Researcher: The target is a bacterial probable Fe(2+)-trafficking protein: MARMVHCVKLGREAEGLEKPPLKGEVGKRIFENVSKDAWRMWLEHSKMLINEYRLDLISEAGQRIWMTELDKYFFSGGTEAAQPPPDYVAPKDKQE

The starting binder is a nanobody: EVQLVESGGGLVQAGGSLRLSCVASGITYGLFYMAWYRQPPGNERDWVATIFLGNTILADSVKGRFTVSRDNAKNTLYLQMNSLEPEDTATYYCWDQLDDIWGQGTLVTVSS

Predicted structure:
Amino acid sequence: MARMVHCVKLGREAEGLEKPPLKGEVGKRIFENVSKDAWRMWLEHSKMLINEYRLDLISEAGQRIWMTELDKYFFSGGTEAAQPPPDYVAPKDKQE
Amino acid sequence: EVQLVESGGGLVQAGGSLRLSCVASGITYGLFYMAWYRQPPGNERDWVATIFLGNTILADSVKGRFTVSRDNAKNTLYLQMNSLEPEDTATYYCWDQLDDIWGQGTLVTVSS
């Protein structure tokens, strides 16, 4: 029987995850507030971030950025303070 | 073209040990967010372990008996299984959760 949650990303009742997707309190928060579909949306979004920021997901710095962006993606609706990125710099061309 | 290939399964007596390997090829994001699952005969696939952020999380049923490790240079995830019980009999799968790719599985049979 499918478990239902009020999905903070979709703004409605939707099928939740069967188990917390991550360890600890962040995993519990996702389990309670994020639907299966919204979690899949995050995973796709995170691939774009990995490519754009050139994240090294094996490193602690890359993982921390990934976790910070996860929190912003689901829970930044007016209460989340963004952390500054580390020394990751994406080059930007100057347009004239 | 991410592929995962599990190996190391076989027949072992209760109380014995096995080490499973999951070799990744074409992996895009590294062994960042991986899992082990198992499917006992005639049953649904059960979660065994998750590897995330350099941490491992084990299911309660295997805690203290199983250990997960990885060798990033070889793109290989390991599952060390000790003190095996007949209830551990299953096909074991690894899962790359970011790429959403599963291996084909390796069969572990634990005899009494």
């Amino acid at each position: 029987m499918a478990r239902m949650v009020h999905c903070v990303k979709l703004g409605r009742e939707a099928e939740g995850l069967e188990k917390p997707p991550l360890k600890g309190e962040v995993g519990k928060r996702i389990f309670e507030n994020v639907s299966k579909d919204a979690w899949r949306m995050w995973l796709e979004h995170s691939k774009m971030l990995i490519n754009e920021y050139r994240l090294d997901l094996i490193s602690e710095a890359g993982q921390r950025i990934w976790m910070t962006e996860l929190d912003k993606y689901f829970f930044s609706g007016g209460t989340e303070a963004a952390q500054p990125p580390p020394d990751y710099v994406a080059p930007k061309d100057k347009q004239e | 073209e991410v592929q995962l290939v599990e190996s190391g399964g076989g027949l072992v007596q209760a109380g014995g040990s096995l080490r499973l390997s999951c070799v990744a090829s074409g992996i895009t994001y590294g062994l960042f967010y991986m899992a082990w699952y198992r499917q006992p005969p005639g049953n649904e696939r059960d979660w065994v372990a998750t590897i995330f952020l350099g941490n491992t999380i084990l299911a309660d049923s295997v805690k203290g008996r199983f250990t997960v490790s990885r060798d990033n240079a070889k793109n290989t995830l390991y599952l060390q299984m000790n003190s095996l019980e007949p209830e551990d009999t299953a096909t074991y799968y690894c899962w790359d959760q970011l790429d959403d790719i599963w291996g084909q599985g390796t069969l572990v049979t634990v005899s009494s």

How does it sit?

Modeller: Numbering each chain sequentially, CDR1's Tyr29, Phe32 and Tyr33 and CDR2's Phe52 and Leu53 meet target helices and loops around Leu22, Trp39, Ile50 and Trp66. CDR3's Leu98 reaches target Leu43 and Lys47. Every structure and outcome here is computed, not measured.

Researcher: What about asparagine in place of Tyr33, valine in place of Phe52 and tyrosine in place of Ile57?

Modeller: All three original residues touch target Leu22; Tyr33 also meets Pro21 and Trp39, and Phe52 meets Trp66 and Met67. The mutant ranks far lower, with no reliable placement. Losing two rings probably removes too much hydrophobic support.

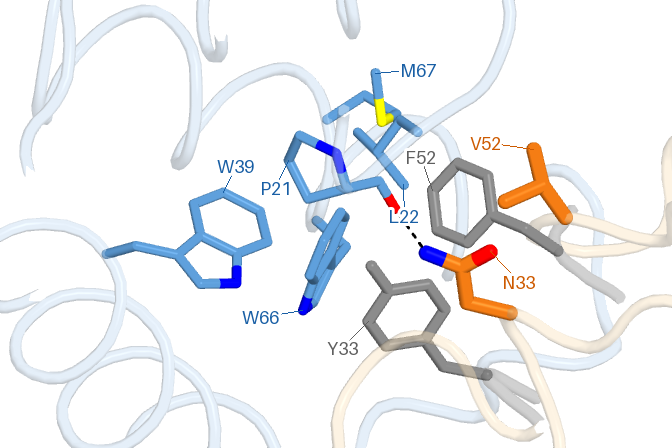
Asparagine 33 and valine 52 near target Leu22, Trp39 and Trp66, with old side chains gray, new ones orange and target residues blue. In every panel, a dashed line is a polar contact in that particular model; the discussion ignores those that don't recur across predictions.

Researcher: And glutamine in place of Asn55, aspartate in place of Ile57 and methionine in place of Leu98?

Modeller: Asn55 has no lasting contact, Ile57 lies against target Leu22 and Lys23, and Leu98 meets Leu43 and Lys47. Predicted binding is stronger, making this the baseline. Gln55 grazes the target loop, Asp57 keeps target Lys23, and Met98 rests on Lys47. Binder Thr56 gains a backbone hydrogen bond to Lys23, and binder Asp99 a salt bridge to Lys47. These polar links may help, though no replacement is isolated.

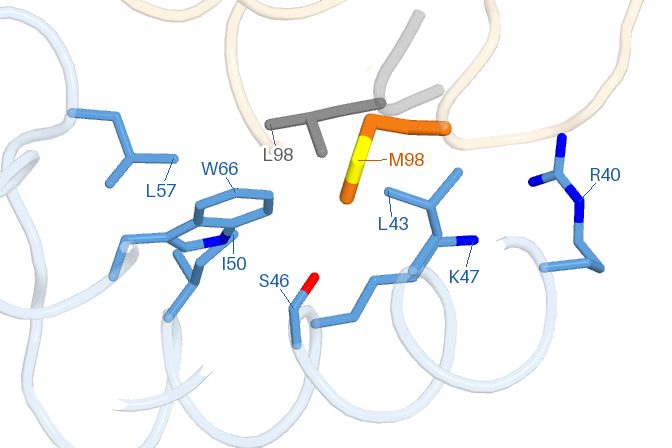
Methionine in place of Leu98, near target Leu43 and Lys47.

Researcher: Serine in place of Tyr29, valine in place of Thr50 and tyrosine in place of Leu53?

Modeller: Tyr29 skims target Lys47 and Ile50, Thr50 hydrogen-bonds to Lys19, and Leu53 contacts Leu57, Gln63, Trp66 and Met67. This ranks worse. Ser29 touches target Lys47, valine cannot make threonine's hydrogen bond, and Tyr53 shifts to target Leu57 and Ile58. The lost bond or altered packing could be responsible.

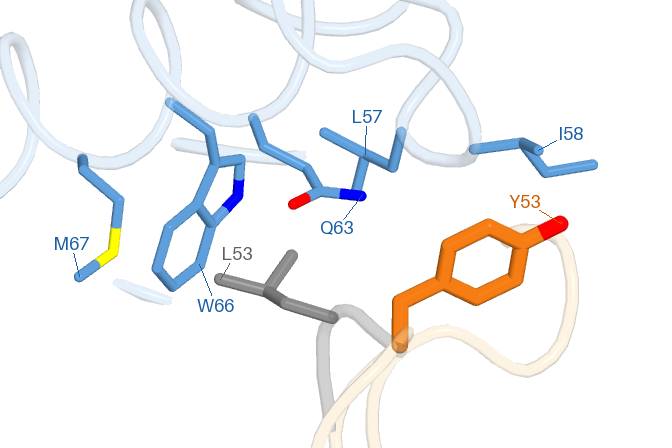
Tyrosine in place of Leu53, near target Leu57, Ile58 and Trp66.

Researcher: Aspartate in place of both Tyr29 and Gln55?

Modeller: Tyr29 only brushes target Lys47 and Ile50, and Gln55 brushes Leu22 and Lys23. The ranking is essentially unchanged, so the baseline stays. Neither aspartate holds a contact, suggesting those light touches contribute little.

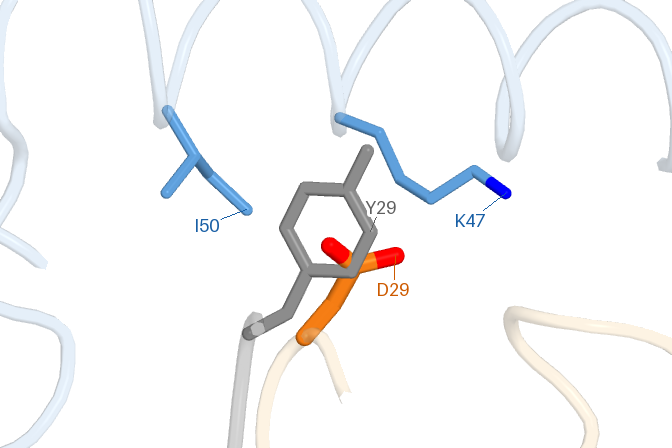
Aspartate in place of Tyr29, near target Lys47 and Ile50.

Researcher: Asparagine in place of Phe32, leucine in place of Phe52 and glutamate in place of Asp57?

Modeller: Phe32 covers target Ile50, Leu57 and Trp66; Phe52 covers Pro21, Leu22, Trp39 and Trp66; Asp57 touches Lys23. The modelled interaction gets weaker. Asn32 keeps only target Leu57, and Leu52 only Leu22. Glu57 forms a salt bridge with target Lys23, apparently too little to offset the lost aromatic packing.

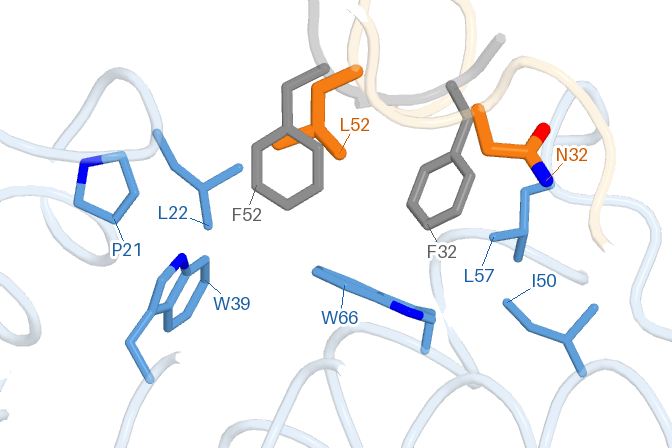
Asparagine 32 and leucine 52, near target Leu22, Leu57 and Trp66.

Researcher: Isoleucine in place of Leu53, alone?

Modeller: Leu53 sits against target Leu57, Gln63, Trp66 and Met67. The mutant ranks about level and is not kept. Ile53 retains target Gln63 and Trp66, so a similarly sized hydrophobic side chain seems sufficient.

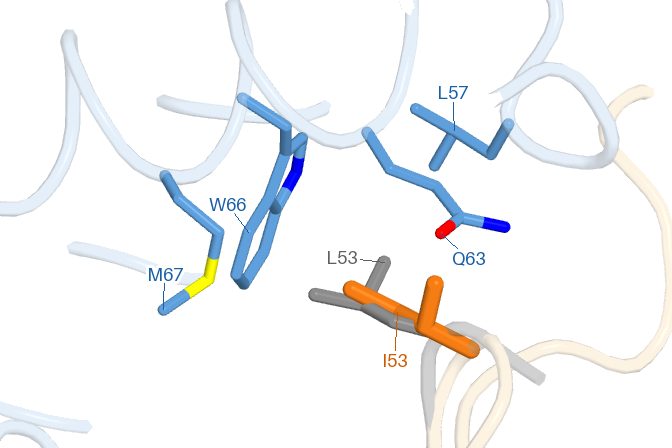
Isoleucine in place of Leu53, near target Gln63 and Trp66.

Researcher: Histidine in place of Tyr33, with proline in place of Gln55?

Modeller: Tyr33 now hydrogen-bonds to target Trp39 and touches Leu43, while Gln55 skims Leu22 and Lys23. It ranks lower, and its position on the target is uncertain. Histidine may be too polar here, or proline may distort CDR2.

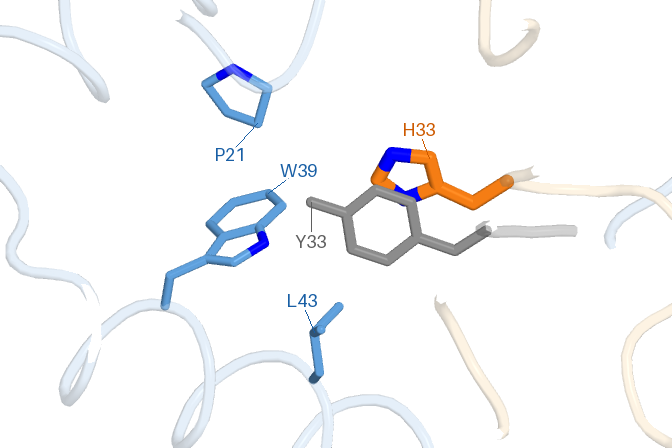
Histidine in place of Tyr33, near target Trp39 and Leu43.

Researcher: What about tryptophan in place of Tyr33?

Modeller: Tyr33 has those same contacts with target Trp39 and Leu43. This replacement is expected to reduce affinity. Trp33 touches both, plus target Pro21, without the hydrogen bond. Binder Asp57 gains a salt bridge, but binder Trp47 and Thr56 lose their hold on the target loop, perhaps because the larger ring displaces it.

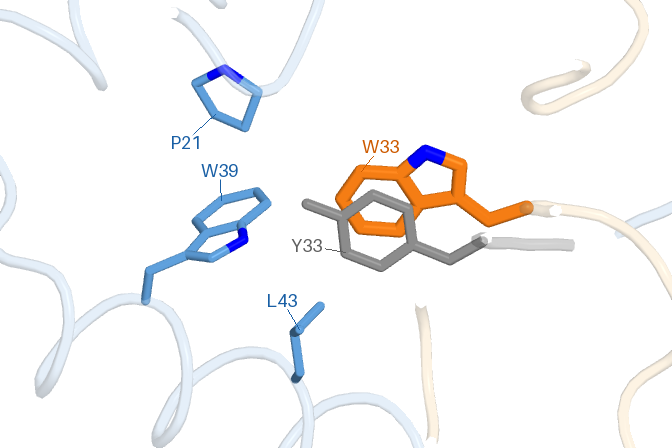
Tryptophan in place of Tyr33, near target Pro21, Trp39 and Leu43.

Researcher: Phenylalanine in place of Tyr29?

Modeller: Tyr29 lightly touches target Lys47 and Ile50. Predicted binding holds steady, as does the baseline. Phe29 settles against both without benefit, again suggesting a tolerant position.

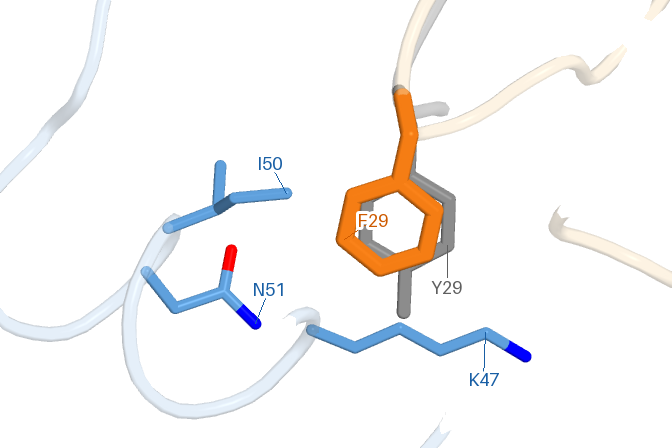
Phenylalanine in place of Tyr29, near target Lys47 and Ile50.

Researcher: Phenylalanine in place of Tyr33, with glutamate in place of Gln97?

Modeller: Tyr33 hydrogen-bonds to target Trp39, and Gln97 grazes Arg40 and Leu43. The mutant ranks far higher and becomes the baseline. Phe33 now meets target Leu57 and Trp66, while binder Phe32 trades Trp66 for Ile58. Glu97 takes over the bond to target Trp39, bonds through its backbone to Arg40 and touches Leu43. The pair plausibly divides polar and hydrophobic duties, so neither earns sole credit.

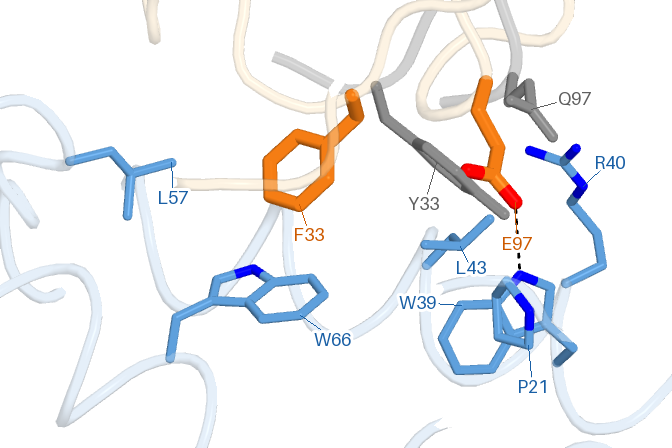
Phenylalanine 33 and glutamate 97, near target Trp39, Arg40, Leu57 and Trp66.

Researcher: Serine in place of Gly54?

Modeller: Gly54 scarcely reaches target Gln63. The replacement is expected to enhance affinity and joins the baseline. Ser54 hydrogen-bonds to Gln63, probably helping by adding a polar link with little bulk.

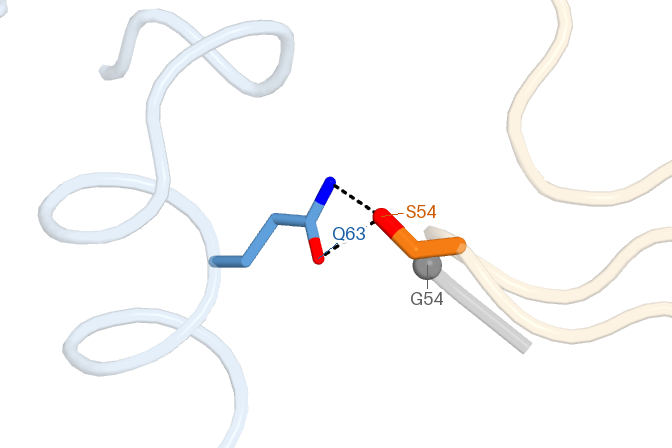
Serine in place of Gly54, near target Gln63.

Researcher: Tyrosine in place of Asp57?

Modeller: Asp57 rests against target Lys23. This ranks worse, although Tyr57 hydrogen-bonds to target Lys19 and the backbone from Pro20 to Leu22. The contacts don't explain the drop; losing negative charge beside the lysines might.

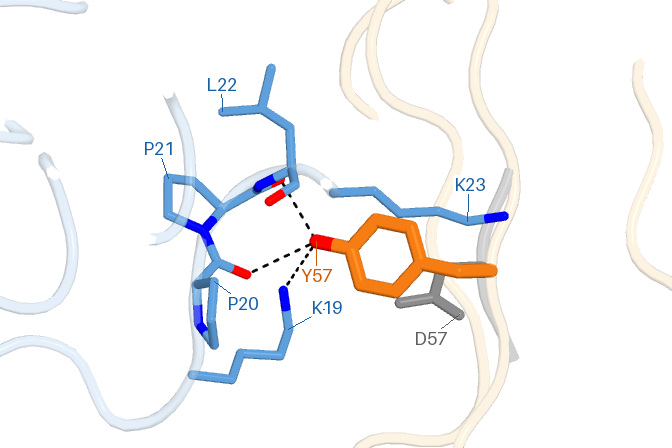
Tyrosine in place of Asp57, near target Lys19 to Lys23.

Researcher: Arginine in place of Ser54, and glutamate in place of Asp99?

Modeller: Ser54 bonds to target Gln63, and Asp99 pairs with Lys47. Predicted binding is much weaker. Yet both links survive, and Arg54 adds a bond to target Ile58's backbone. The contacts leave this unexplained, though longer side chains can cost more to immobilize.

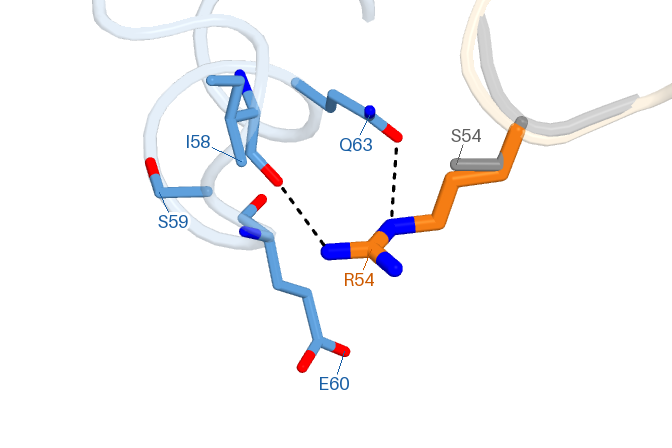
Arginine in place of Ser54, near target Ile58 and Gln63.

Researcher: Glutamate in place of Gln55, serine in place of Asp57 and phenylalanine in place of Met98?

Modeller: In this baseline, Gln55 engages target Leu22 and Lys23, Asp57 touches Lys23, and Met98 lies against Leu43, Lys47 and Trp66. The modelled interaction gets weaker. Glu55 loses target Leu22, Ser57 hardly reaches Lys23, and Phe98 exchanges Trp66 for Ile50. Any of these could contribute.

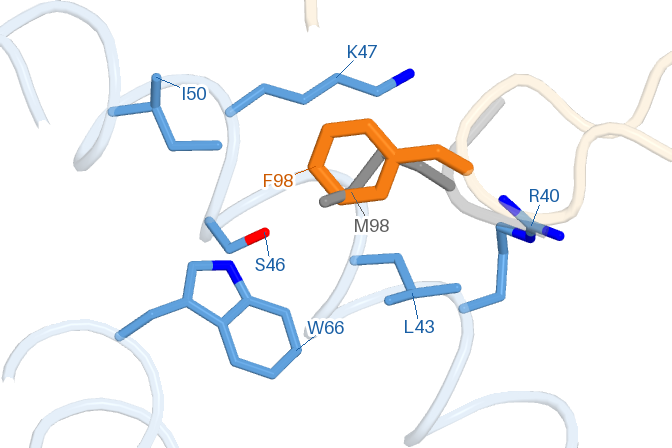
Phenylalanine in place of Met98, near target Leu43, Ile50 and Trp66.

Researcher: Isoleucine in place of Phe52, and serine in place of Asp100?

Modeller: Phe52 spans target Pro21, Leu22, Trp39 and Trp66, and Asp100 touches Arg40. The mutant ranks far worse. Ser100 hydrogen-bonds to target Arg40, but Ile52 reaches only Leu22. The missing ring is a likely cause, though a charge is lost too.

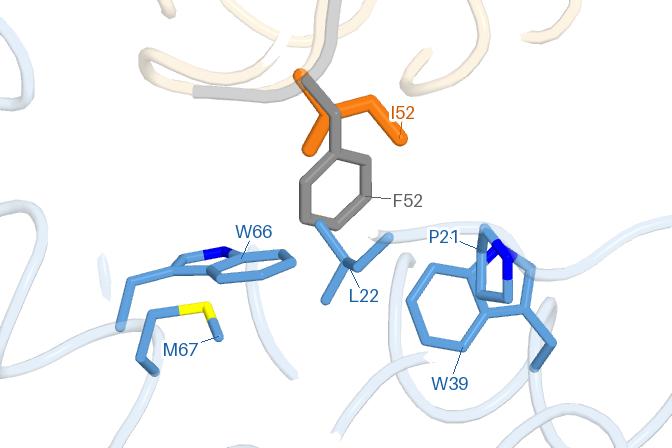
Isoleucine in place of Phe52, near target Leu22, Trp39 and Trp66.

Researcher: Glutamine in place of Thr56?

Modeller: Thr56 bonds through its backbone to target Lys23. The ranking hardly moves, and threonine stays. Gln56 makes the same bond, which presumably depends little on the side chain.

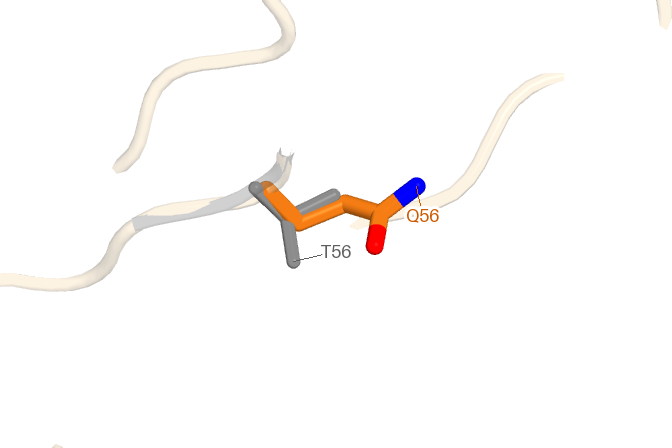
Glutamine in place of Thr56, with no target residue close enough to draw.

Researcher: Tryptophan in place of Asp57, and glutamate in place of Asp100?

Modeller: The aspartates touch target Lys23 and Arg40, respectively. Predicted binding is far weaker. Trp57 adds target Leu22 and Glu100 forms a salt bridge with Arg40, but the binder's phenylalanines rearrange, releasing target Pro21, Leu57 or Ile58 as they pick up other contacts. Bulk at position 57 may disturb their fit.

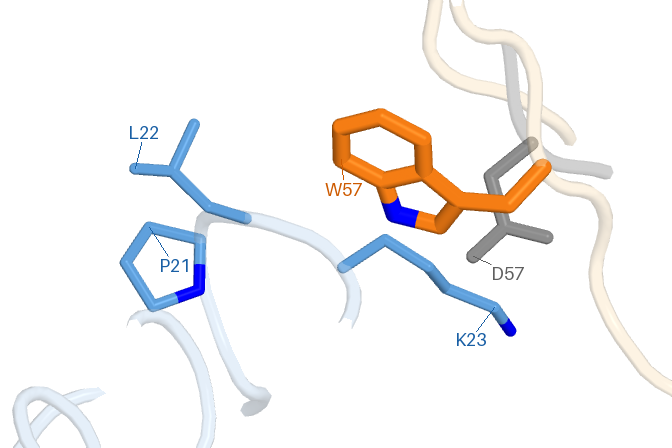
Tryptophan in place of Asp57, near target Leu22 and Lys23.

Researcher: Glycine in place of Phe32, and leucine in place of Phe52?

Modeller: Phe32 covers target Leu57 and Ile58, while Phe52 bridges Pro21, Leu22 and both tryptophans, Trp39 and Trp66. It ranks much lower. Gly32 holds no contact and Leu52 keeps only target Leu22, probably leaving the hydrophobic surface poorly covered.

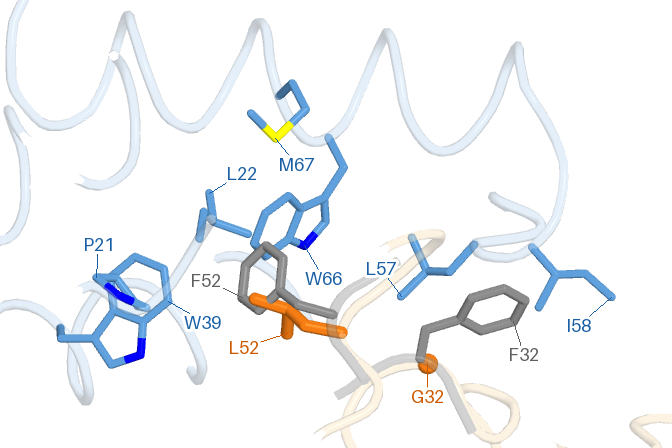
Glycine 32 and leucine 52, near target Leu22, Leu57 and Trp66.

Researcher: Glutamate in place of Phe33, glycine in place of Ser54 and tryptophan in place of Asp57?

Modeller: Phe33 meets target Leu57 and Trp66, Ser54 bonds to Gln63, and Asp57 touches Lys23. These are expected to reduce affinity greatly. Glu33 only grazes target Leu43, Gly54 loses the bond, and Trp57 spreads across Pro21 to Lys23. Charge in a hydrophobic spot likely compounds the other changes.

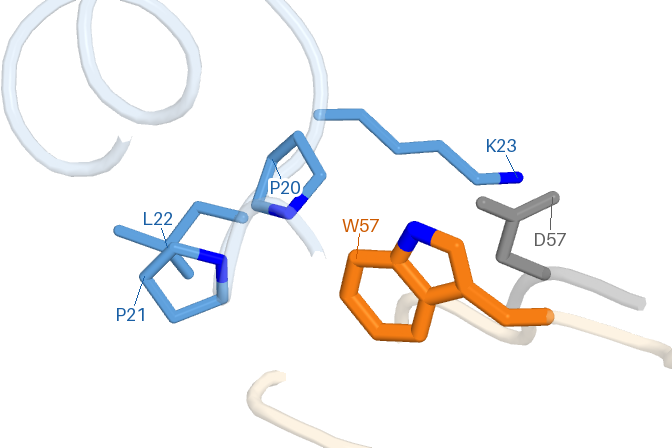
Tryptophan in place of Asp57, near target Pro21, Leu22 and Lys23.

Researcher: Which design ranks best overall?

Modeller: The one carrying Phe33, Ser54, Gln55, Asp57, Glu97 and Met98. It ranks far above the start, with a confidently predicted interface: EVQLVESGGGLVQAGGSLRLSCVASGITYGLFFMAWYRQPPGNERDWVATIFLSQTDLADSVKGRFTVSRDNAKNTLYLQMNSLEPEDTATYYCWDEMDDIWGQGTLVTVSS

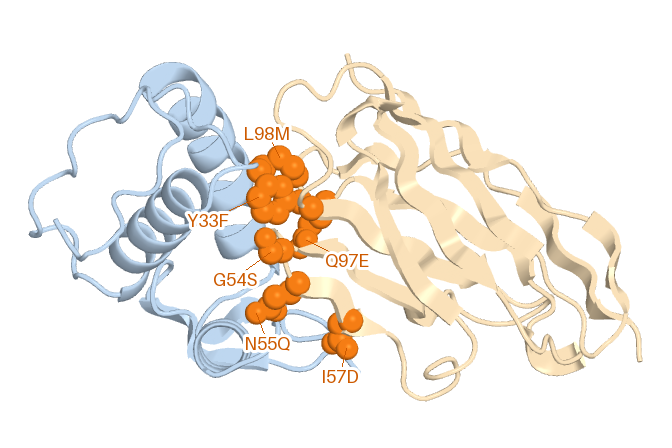
The final complex, target pale blue and binder pale orange, with side chains that differ from the start as orange spheres.

Researcher: What does this target want from a binder?

Modeller: The predictions favor phenylalanines at binder positions 32, 33 and 52, with leucine or isoleucine at 53, covering the target's hydrophobic surface around Leu22, Trp39, Leu57 and Trp66. Around that core they favor binder Ser54 for target Gln63, Glu97 for Trp39, flexible Met98 against Leu43 and Lys47, and Asp57 and Asp99 beside Lys23 and Lys47. Binder positions 29 and 56 appear tolerant.

They disfavor shrinking the rings at 32 and 52, tryptophan or strongly polar residues at 33, and aromatics at 57, though much of that evidence comes from combined replacements. Extra contacts alone do not ensure stronger predicted binding.